User: The target is a DUF1949 domain-containing protein from Roseiflexus, possibly just one domain of it: MRAYDDAAKAVLTALPRTEKIARRRLLVTIPYAAYDQTQRLIAAHHGTVERKEFAVDVTLEVRLPEAHIAALSEALRQLTSGRASLR

The starting design is a 92-residue minibinder: SEVAVIVERGNRLRVTLADGSTVEADVEILDEEAELVEDPGDPYYRYNAIVNVRDPSGRTRRLKLPVEVDENGDLRPRELLAIKRAIIAAAQ

Modelled complex:
Amino acid sequence: MRAYDDAAKAVLTALPRTEKIARRRLLVTIPYAAYDQTQRLIAAHHGTVERKEFAVDVTLEVRLPEAHIAALSEALRQLTSGRASLR
Amino acid sequence: SEVAVIVERGNRLRVTLADGSTVEADVEILDEEAELVEDPGDPYYRYNAIVNVRDPSGRTRRLKLPVEVDENGDLRPRELLAIKRAIIAAAQ
């Protein structure tokens, strides 16, 4: 049984001063073969997948911290041998 | 291009039928009969999924089929394509 967390409201008294809290939406298009590793890379960069489209290729709508976009983009280009499209 | 499957939060799917119309579906994964499948690579769990389909006219259908999930508990692409095929077959 899962308890729900109304108490997750917690520590609002300390809004952190962080330049890394800004999150951006990114559309990522990859071959099907890269799907599993892309999911792992997104998670490693603190991203969440909001929507998935499975057609000729796979397009993921991702939200992640802005500071991680460059690193994720590079990792995806390496994973897909430059075939990943990010916008 | 081929018929697409769009997956939204909460395992909501939009599936395009052969005539270009779309149906919506909600997928509920049942853990009551989770089965561990041994695999030389990675073992995995297989579940049953209940797919509640709403066609463009508002009629509903309920399908049940076996599915595999990834390490995040999400349906794998091949499972989503299989669900799409089942939805299309049921619409005929």
């Amino acid at each position: 049984m899962r308890a729900y967390d109304d108490a997750a409201k917690a520590v609002l008294t300390a809004l952190p001063r962080t330049e890394k809290i800004a999150r951006r939406r990114l559309l990522v298009t990859i071959p099907y073969a890269a799907y599993d590793q892309t999911q792992r890379l997104i998670a490693a960069h603190h991203g969440t997948v909001e929507r998935k489209e499975f057609a000729v290729d796979v397009t993921l709508e991702v939200r992640l911290p802005e500071a991680h976009i460059a690193a994720l983009s590079e990792a995806l280009r390496q994973l897909t041998s430059g075939r990943a499209s990010l916008r | 291009s081929e018929v697409a499957v769009i997956v939204e939060r909460g395992n909501r799917l939009r599936v395009t039928l052969a005539d270009g119309s779309t149906v919506e579906a909600d997928v509920e994964i049942l853990d009551e009969e989770a089965e561990l499948v041994e695999d030389p690579g990675d073992p995995y769990y297989r579940y049953n999924a209940i797919v509640n389909v709403r066609d463009p006219s508002g009629r509903t259908r309920r399908l049940k089929l076996p599915v595999e999930v990834d390490e995040n508990g999400d349906l794998r692409p091949r499972e989503l394509l299989a669900i799409k095929r089942a939805i299309i077959a049921a619409a005929q």

How does it sit?

Reply: Its first strand pairs with a target strand, Val5 and Val7 making backbone hydrogen bonds to the target's Phe54 and Lys52. Binder Pro77 and Leu80, in a helix, rest against Phe54, and Pro77 also meets Tyr32 and Tyr35. Binder Glu8, Glu71, Asp74 and Arg76 form salt bridges with target Arg51, Arg40, Lys52 and Asp36, respectively. All structures and binding effects discussed here come from computation, not measurement.

User: What happens in the first round, with V5K and E71D?

Reply: The modelled interface improves, making this the parent sequence, the best so far and the base for further replacements. Lys5 lies against target Glu53 and Ala55, while Asp71 keeps the loop's bridge to Arg40. The pose shifts: binder Ile6 takes over the backbone bond to Phe54, and Val7 loses its bond to Lys52. Neither replacement can be credited alone.

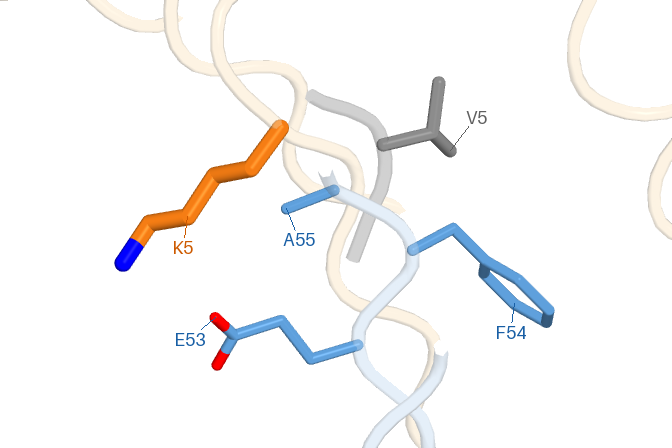
V5K near target Glu53, Phe54 and Ala55, with the old side chain gray, the new one orange and target residues blue. The close-ups each come from a single predicted structure, whose polar contacts are dashed; the text goes by what most predictions agree on, which may be fewer bonds.

User: And P77V with L80I?

Reply: The pair is predicted to impair binding. Ile80 still touches target Phe54, but Val77 gives up Tyr32 and Phe54 and meets Asp36 instead, keeping Tyr35. The pose moves and binder Asp71 loses its salt bridge. Proline's ring may fit the aromatic cluster better.

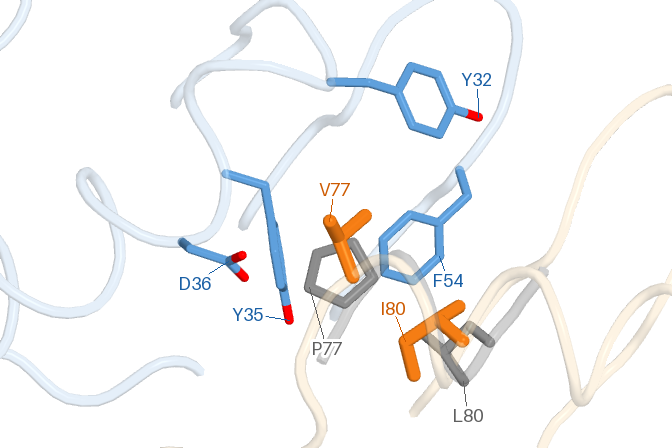
P77V and L80I beside target Tyr32, Tyr35, Asp36 and Phe54.

User: What about L75M and L80F?

Reply: The modelled interface deteriorates sharply, leaving no reliable pose. In the parent, loop residue Leu75 only grazes target Tyr35, while Leu80 sits against Phe54. A bulky ring at 80 might crowd that contact, though Met75 could also be responsible.

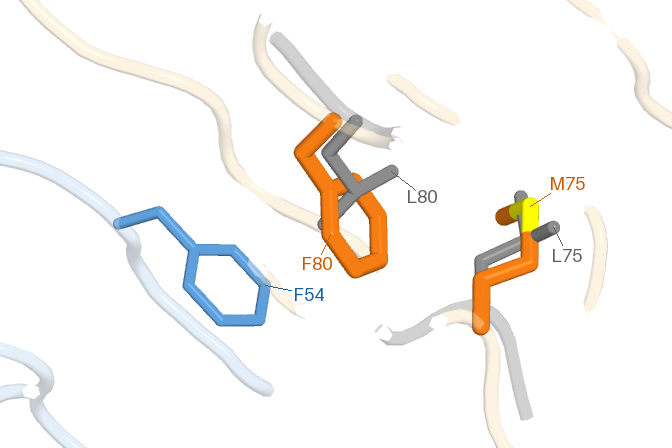
L80F and L75M, with target Phe54.

User: How does E8D fare?

Reply: It is predicted to impair binding severely, and no dependable pose emerges. In the parent, Glu8 meets target Lys52 through a backbone hydrogen bond, packing and a salt bridge. Aspartate keeps the charge but has one less methylene, so it probably packs poorly along the lysine and suits the strand less.

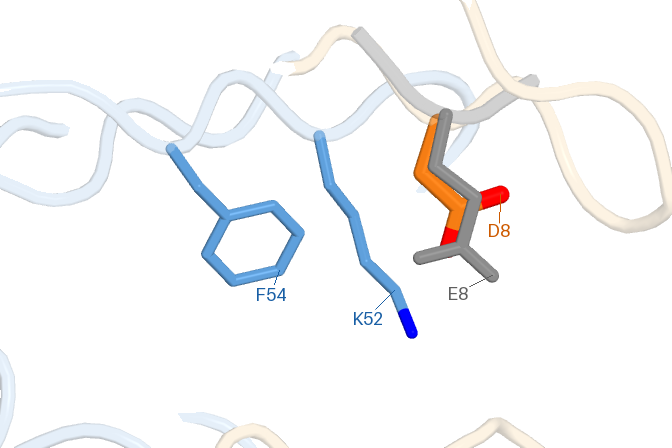
E8D near target Lys52 and Phe54.

User: And E8Q at the same position?

Reply: This replacement is predicted to improve binding and joins the parent sequence. Gln8 keeps the backbone bond and packing with target Lys52, while binder Asp70 gains a hydrogen bond to Gln39. The salt bridge from position 8 disappears, so it seems dispensable.

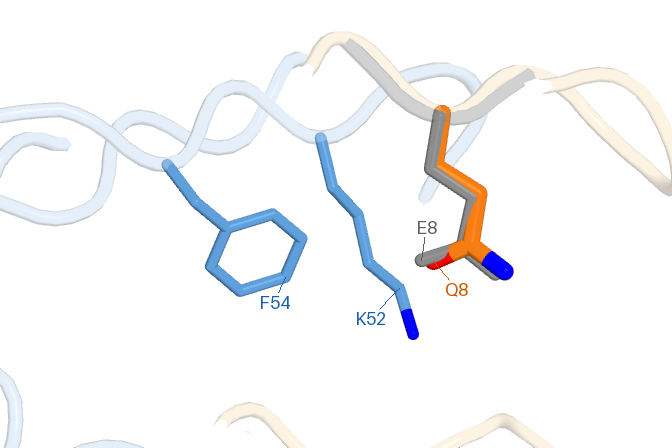
E8Q near target Lys52 and Phe54.

User: What do E32R and I83L do?

Reply: The modelled interface holds about level, and the parent stays. Neither binder position, loop 32 or helical 83, touches the target consistently before or after. Elsewhere, binder Leu81 gains contact with target Tyr32, while Asp70 and Asp71 lose polar contacts.

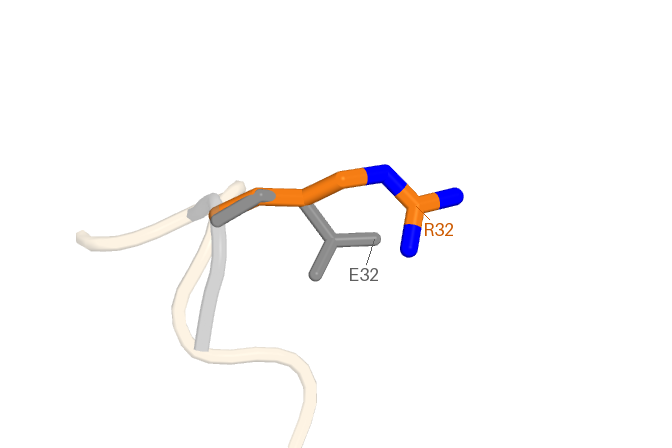
E32R, with no target residue close enough to draw.

User: Suppose the round brings Q8N and R76N.

Reply: Predicted binding is badly impaired, with no trustworthy pose. The parent's Gln8 lies along target Lys52, and its Arg76 bridges to Asp36. Asn76 cannot supply that charge, and Asn8 is short and polar like aspartate, so either may contribute.

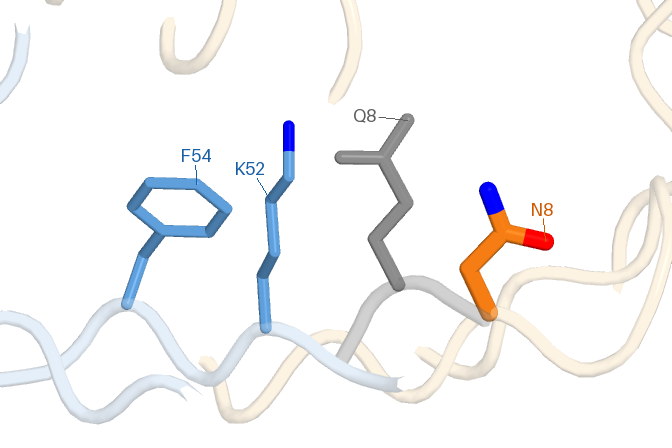
Q8N near target Lys52 and Phe54.

User: How about I6M with D74L?

Reply: The modelled interface deteriorates greatly. Met6 keeps the backbone bond to target Phe54 and adds packing there, but Leu74 forfeits the loop's salt bridge to Lys52. Binder Asp70 also loses its hydrogen bonds, and Pro77 leaves Phe54. Removing the charge at 74 may unsettle that region, though this is not tested separately.

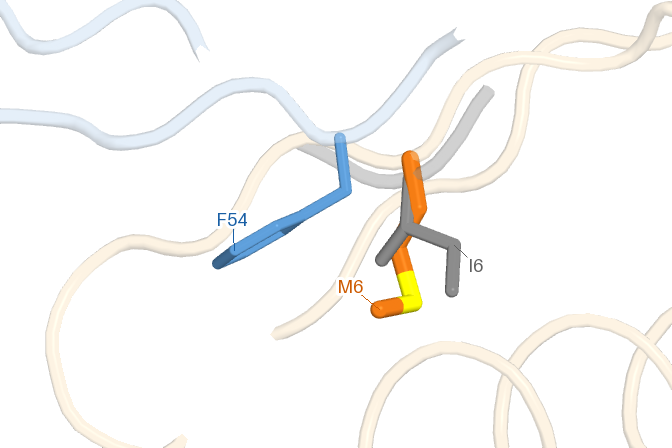
I6M beside target Phe54.

User: What comes of V7A and P77E?

Reply: They are predicted to impair binding heavily, and the binder finds no convincing placement. Val7 normally rests on target Arg51 and Glu53, and Pro77 among the aromatics. Alanine offers less surface and weaker strand preference, while glutamate brings charge to a largely nonpolar patch; both are plausible costs.

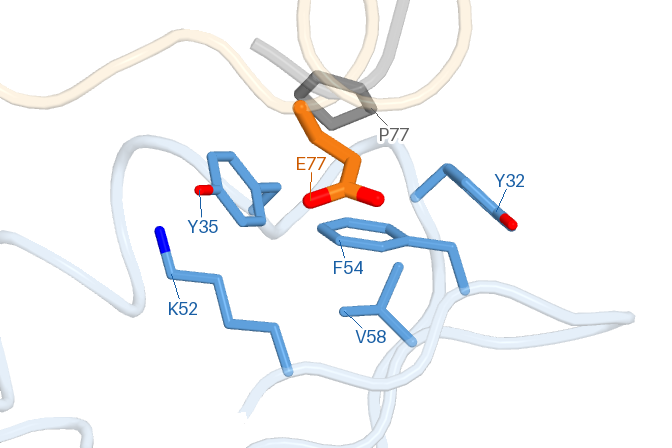
P77E among target Tyr32, Tyr35, Lys52, Phe54 and Val58.

User: And V7T together with L81F?

Reply: The modelled interface improves, and both replacements carry forward. Thr7, branched like valine, stays against target Arg51 but lets go of Glu53. Leu81 has no consistent target contact in the parent, whereas Phe81 reaches from the helix to Tyr32 and Phe54. That aromatic packing is the likelier benefit, though the two are not separated.

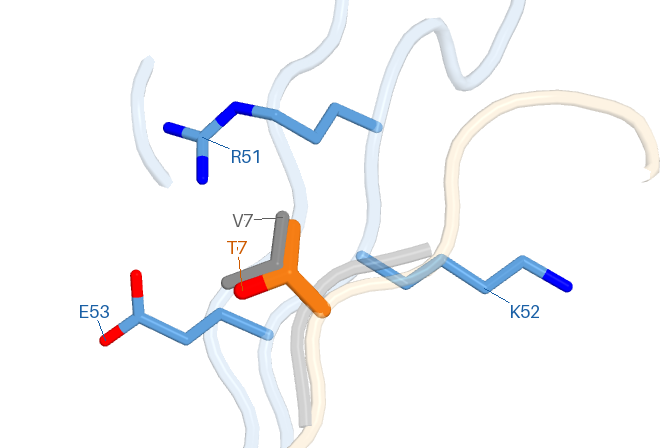
V7T beside target Arg51, Lys52 and Glu53.

User: What follows from L75F and F81E?

Reply: A large deterioration of the modelled interface. Phe75 only brushes target Tyr35, as leucine does, and Glu81 abandons Tyr32 and Phe54. Binder Asp70, Asp71 and Asn72 also lose polar contacts. A carboxylate is probably a poor substitute for a ring here.

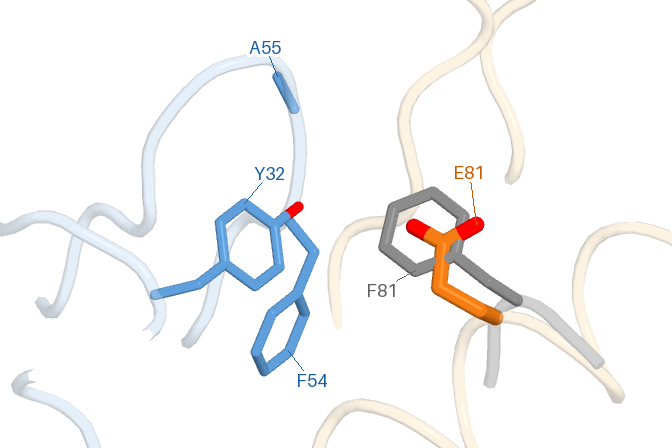
F81E near target Tyr32, Phe54 and Ala55.

User: What about D70L and F81R?

Reply: These are predicted to impair binding substantially. Loop residue Leu70 still touches target Tyr35, but cannot reproduce aspartate's hydrogen bonds to Tyr35 and Gln39 or its bridge to Lys52. Arg81 loses the aromatic packing, and binder Arg76 loses Asp36. New hydrogen bonds from Asp74 apparently fail to compensate.

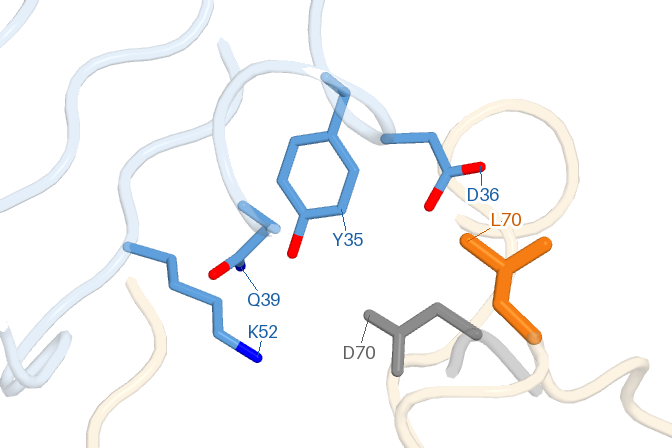
D70L among target Tyr35, Asp36, Gln39 and Lys52.

User: How does P77S do alone?

Reply: The modelled interface deteriorates markedly. Ser77 retains only target Tyr35, losing Tyr32 and Phe54, and binder Asp70 and Lys5 shed polar contacts. This single replacement suggests that proline's rigid, nonpolar ring matters for seating the helix against the aromatics.

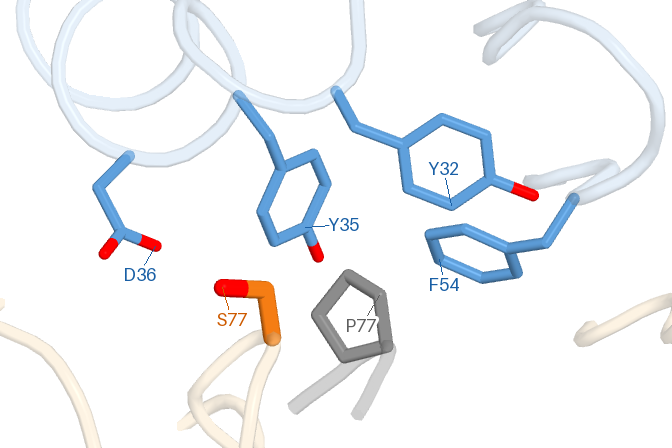
P77S among target Tyr32, Tyr35, Asp36 and Phe54.

User: And K5I with Q8E?

Reply: Together they are predicted to impair binding. Ile5 keeps the packing on target Glu53 and Ala55 but lacks the bridge that Lys5 makes to Glu53 in this parent. Glu8 regains its bridge to Lys52, while binder Asp70 loses its own, along with its hydrogen bonds. The two acids may compete for that lysine.

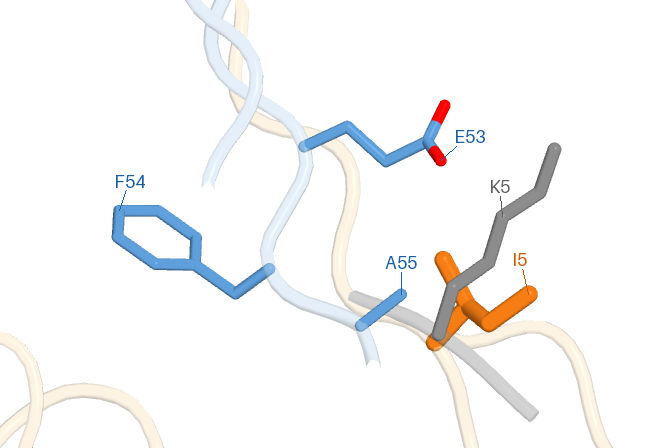
K5I near target Glu53, Phe54 and Ala55.

User: What happens with D74E and F81K?

Reply: The modelled interface deteriorates. Glu74 preserves the salt bridge to target Lys52, but Lys81 makes no lasting contact, and binder Asp70 and Asn72 lose their bonds to Gln39. Losing the ring at 81 is the likelier cause, as in the other rounds that put a charge there.

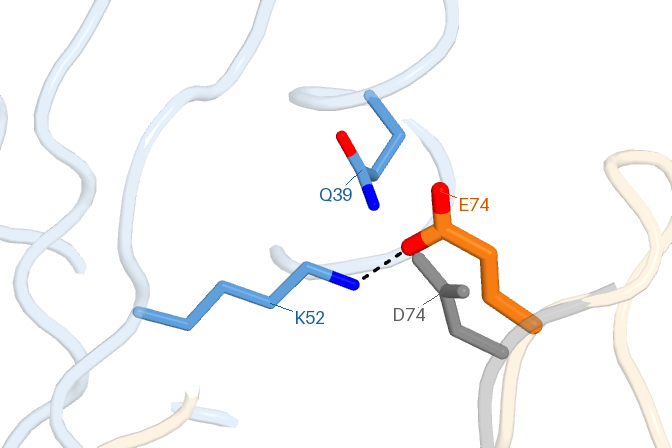
D74E near target Gln39 and Lys52.

User: How do K5V and Q8L turn out?

Reply: They are predicted to improve binding and give the new parent sequence. The restored Val5 trades lysine's side-chain contacts for a backbone bond to target Phe54. Leu8 keeps the backbone bond to Lys52 and packs against it, plausibly along its hydrocarbon stem. Binder Asp70 loses its hydrogen bonds and salt bridge, so these appear expendable. The credit cannot be divided between the two replacements.

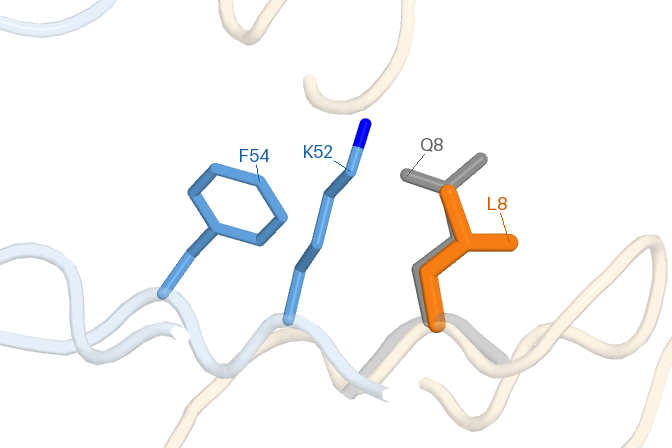
Q8L beside target Lys52 and Phe54.

User: And I6T?

Reply: The modelled interface deteriorates drastically, with no credible pose left. The parent's Ile6 both bonds to the backbone of target Phe54 and packs against that residue. Threonine keeps the branching but is smaller and polar, which suggests that this position needs nonpolar bulk.

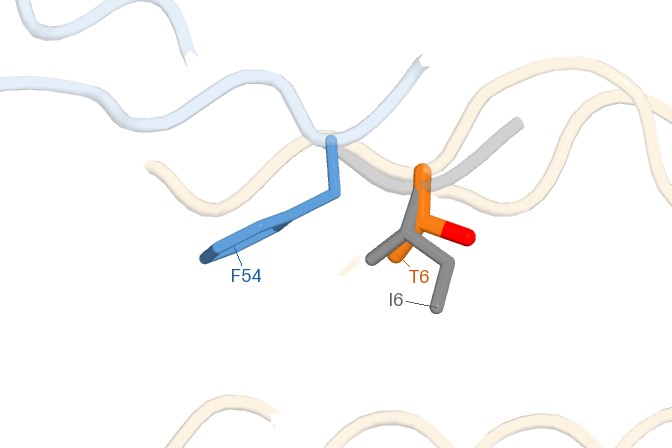
I6T beside target Phe54.

User: Which design is best overall?

Reply: The one from the K5V and Q8L round, whose modelled interface is confident and far better than the start's. Its net replacements are V7T, E8L, E71D and L81F: SEVAVITLRGNRLRVTLADGSTVEADVEILDEEAELVEDPGDPYYRYNAIVNVRDPSGRTRRLKLPVEVDDNGDLRPRELFAIKRAIIAAAQ

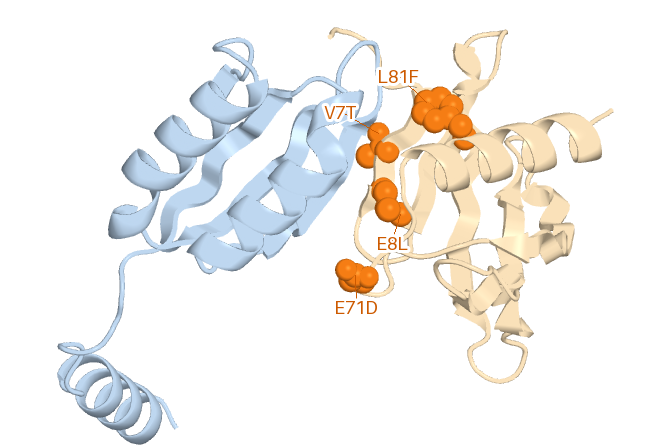
The final complex, with the target pale blue, the binder pale orange and side chains that differ from the start as orange spheres.

User: So what does this target want from a binder?

Reply: The predictions favor a strand paired with the target's Lys52 to Phe54 stretch through the backbone of binder positions 5, 6 and 8. They favor nonpolar isoleucine at 6 against Phe54, and an uncharged side chain that can pack along Lys52 at 8, such as leucine or glutamine. Valine at 5 and threonine at 7 fit this arrangement.

Beside the strand, they favor nonpolar rings and chains covering the target's Tyr32, Tyr35 and Phe54, supplied by binder Pro77, Leu80 and Phe81. At the edges, binder Arg76 and Arg9 bridge to target Asp36 and Glu61, although an extra salt bridge need not help.

The clearest things to avoid, each predicted from a lone replacement, are threonine at 6, aspartate at 8 and serine at 77. Paired replacements also argue, less directly, against charge at 77 or 81 and against altering Leu80.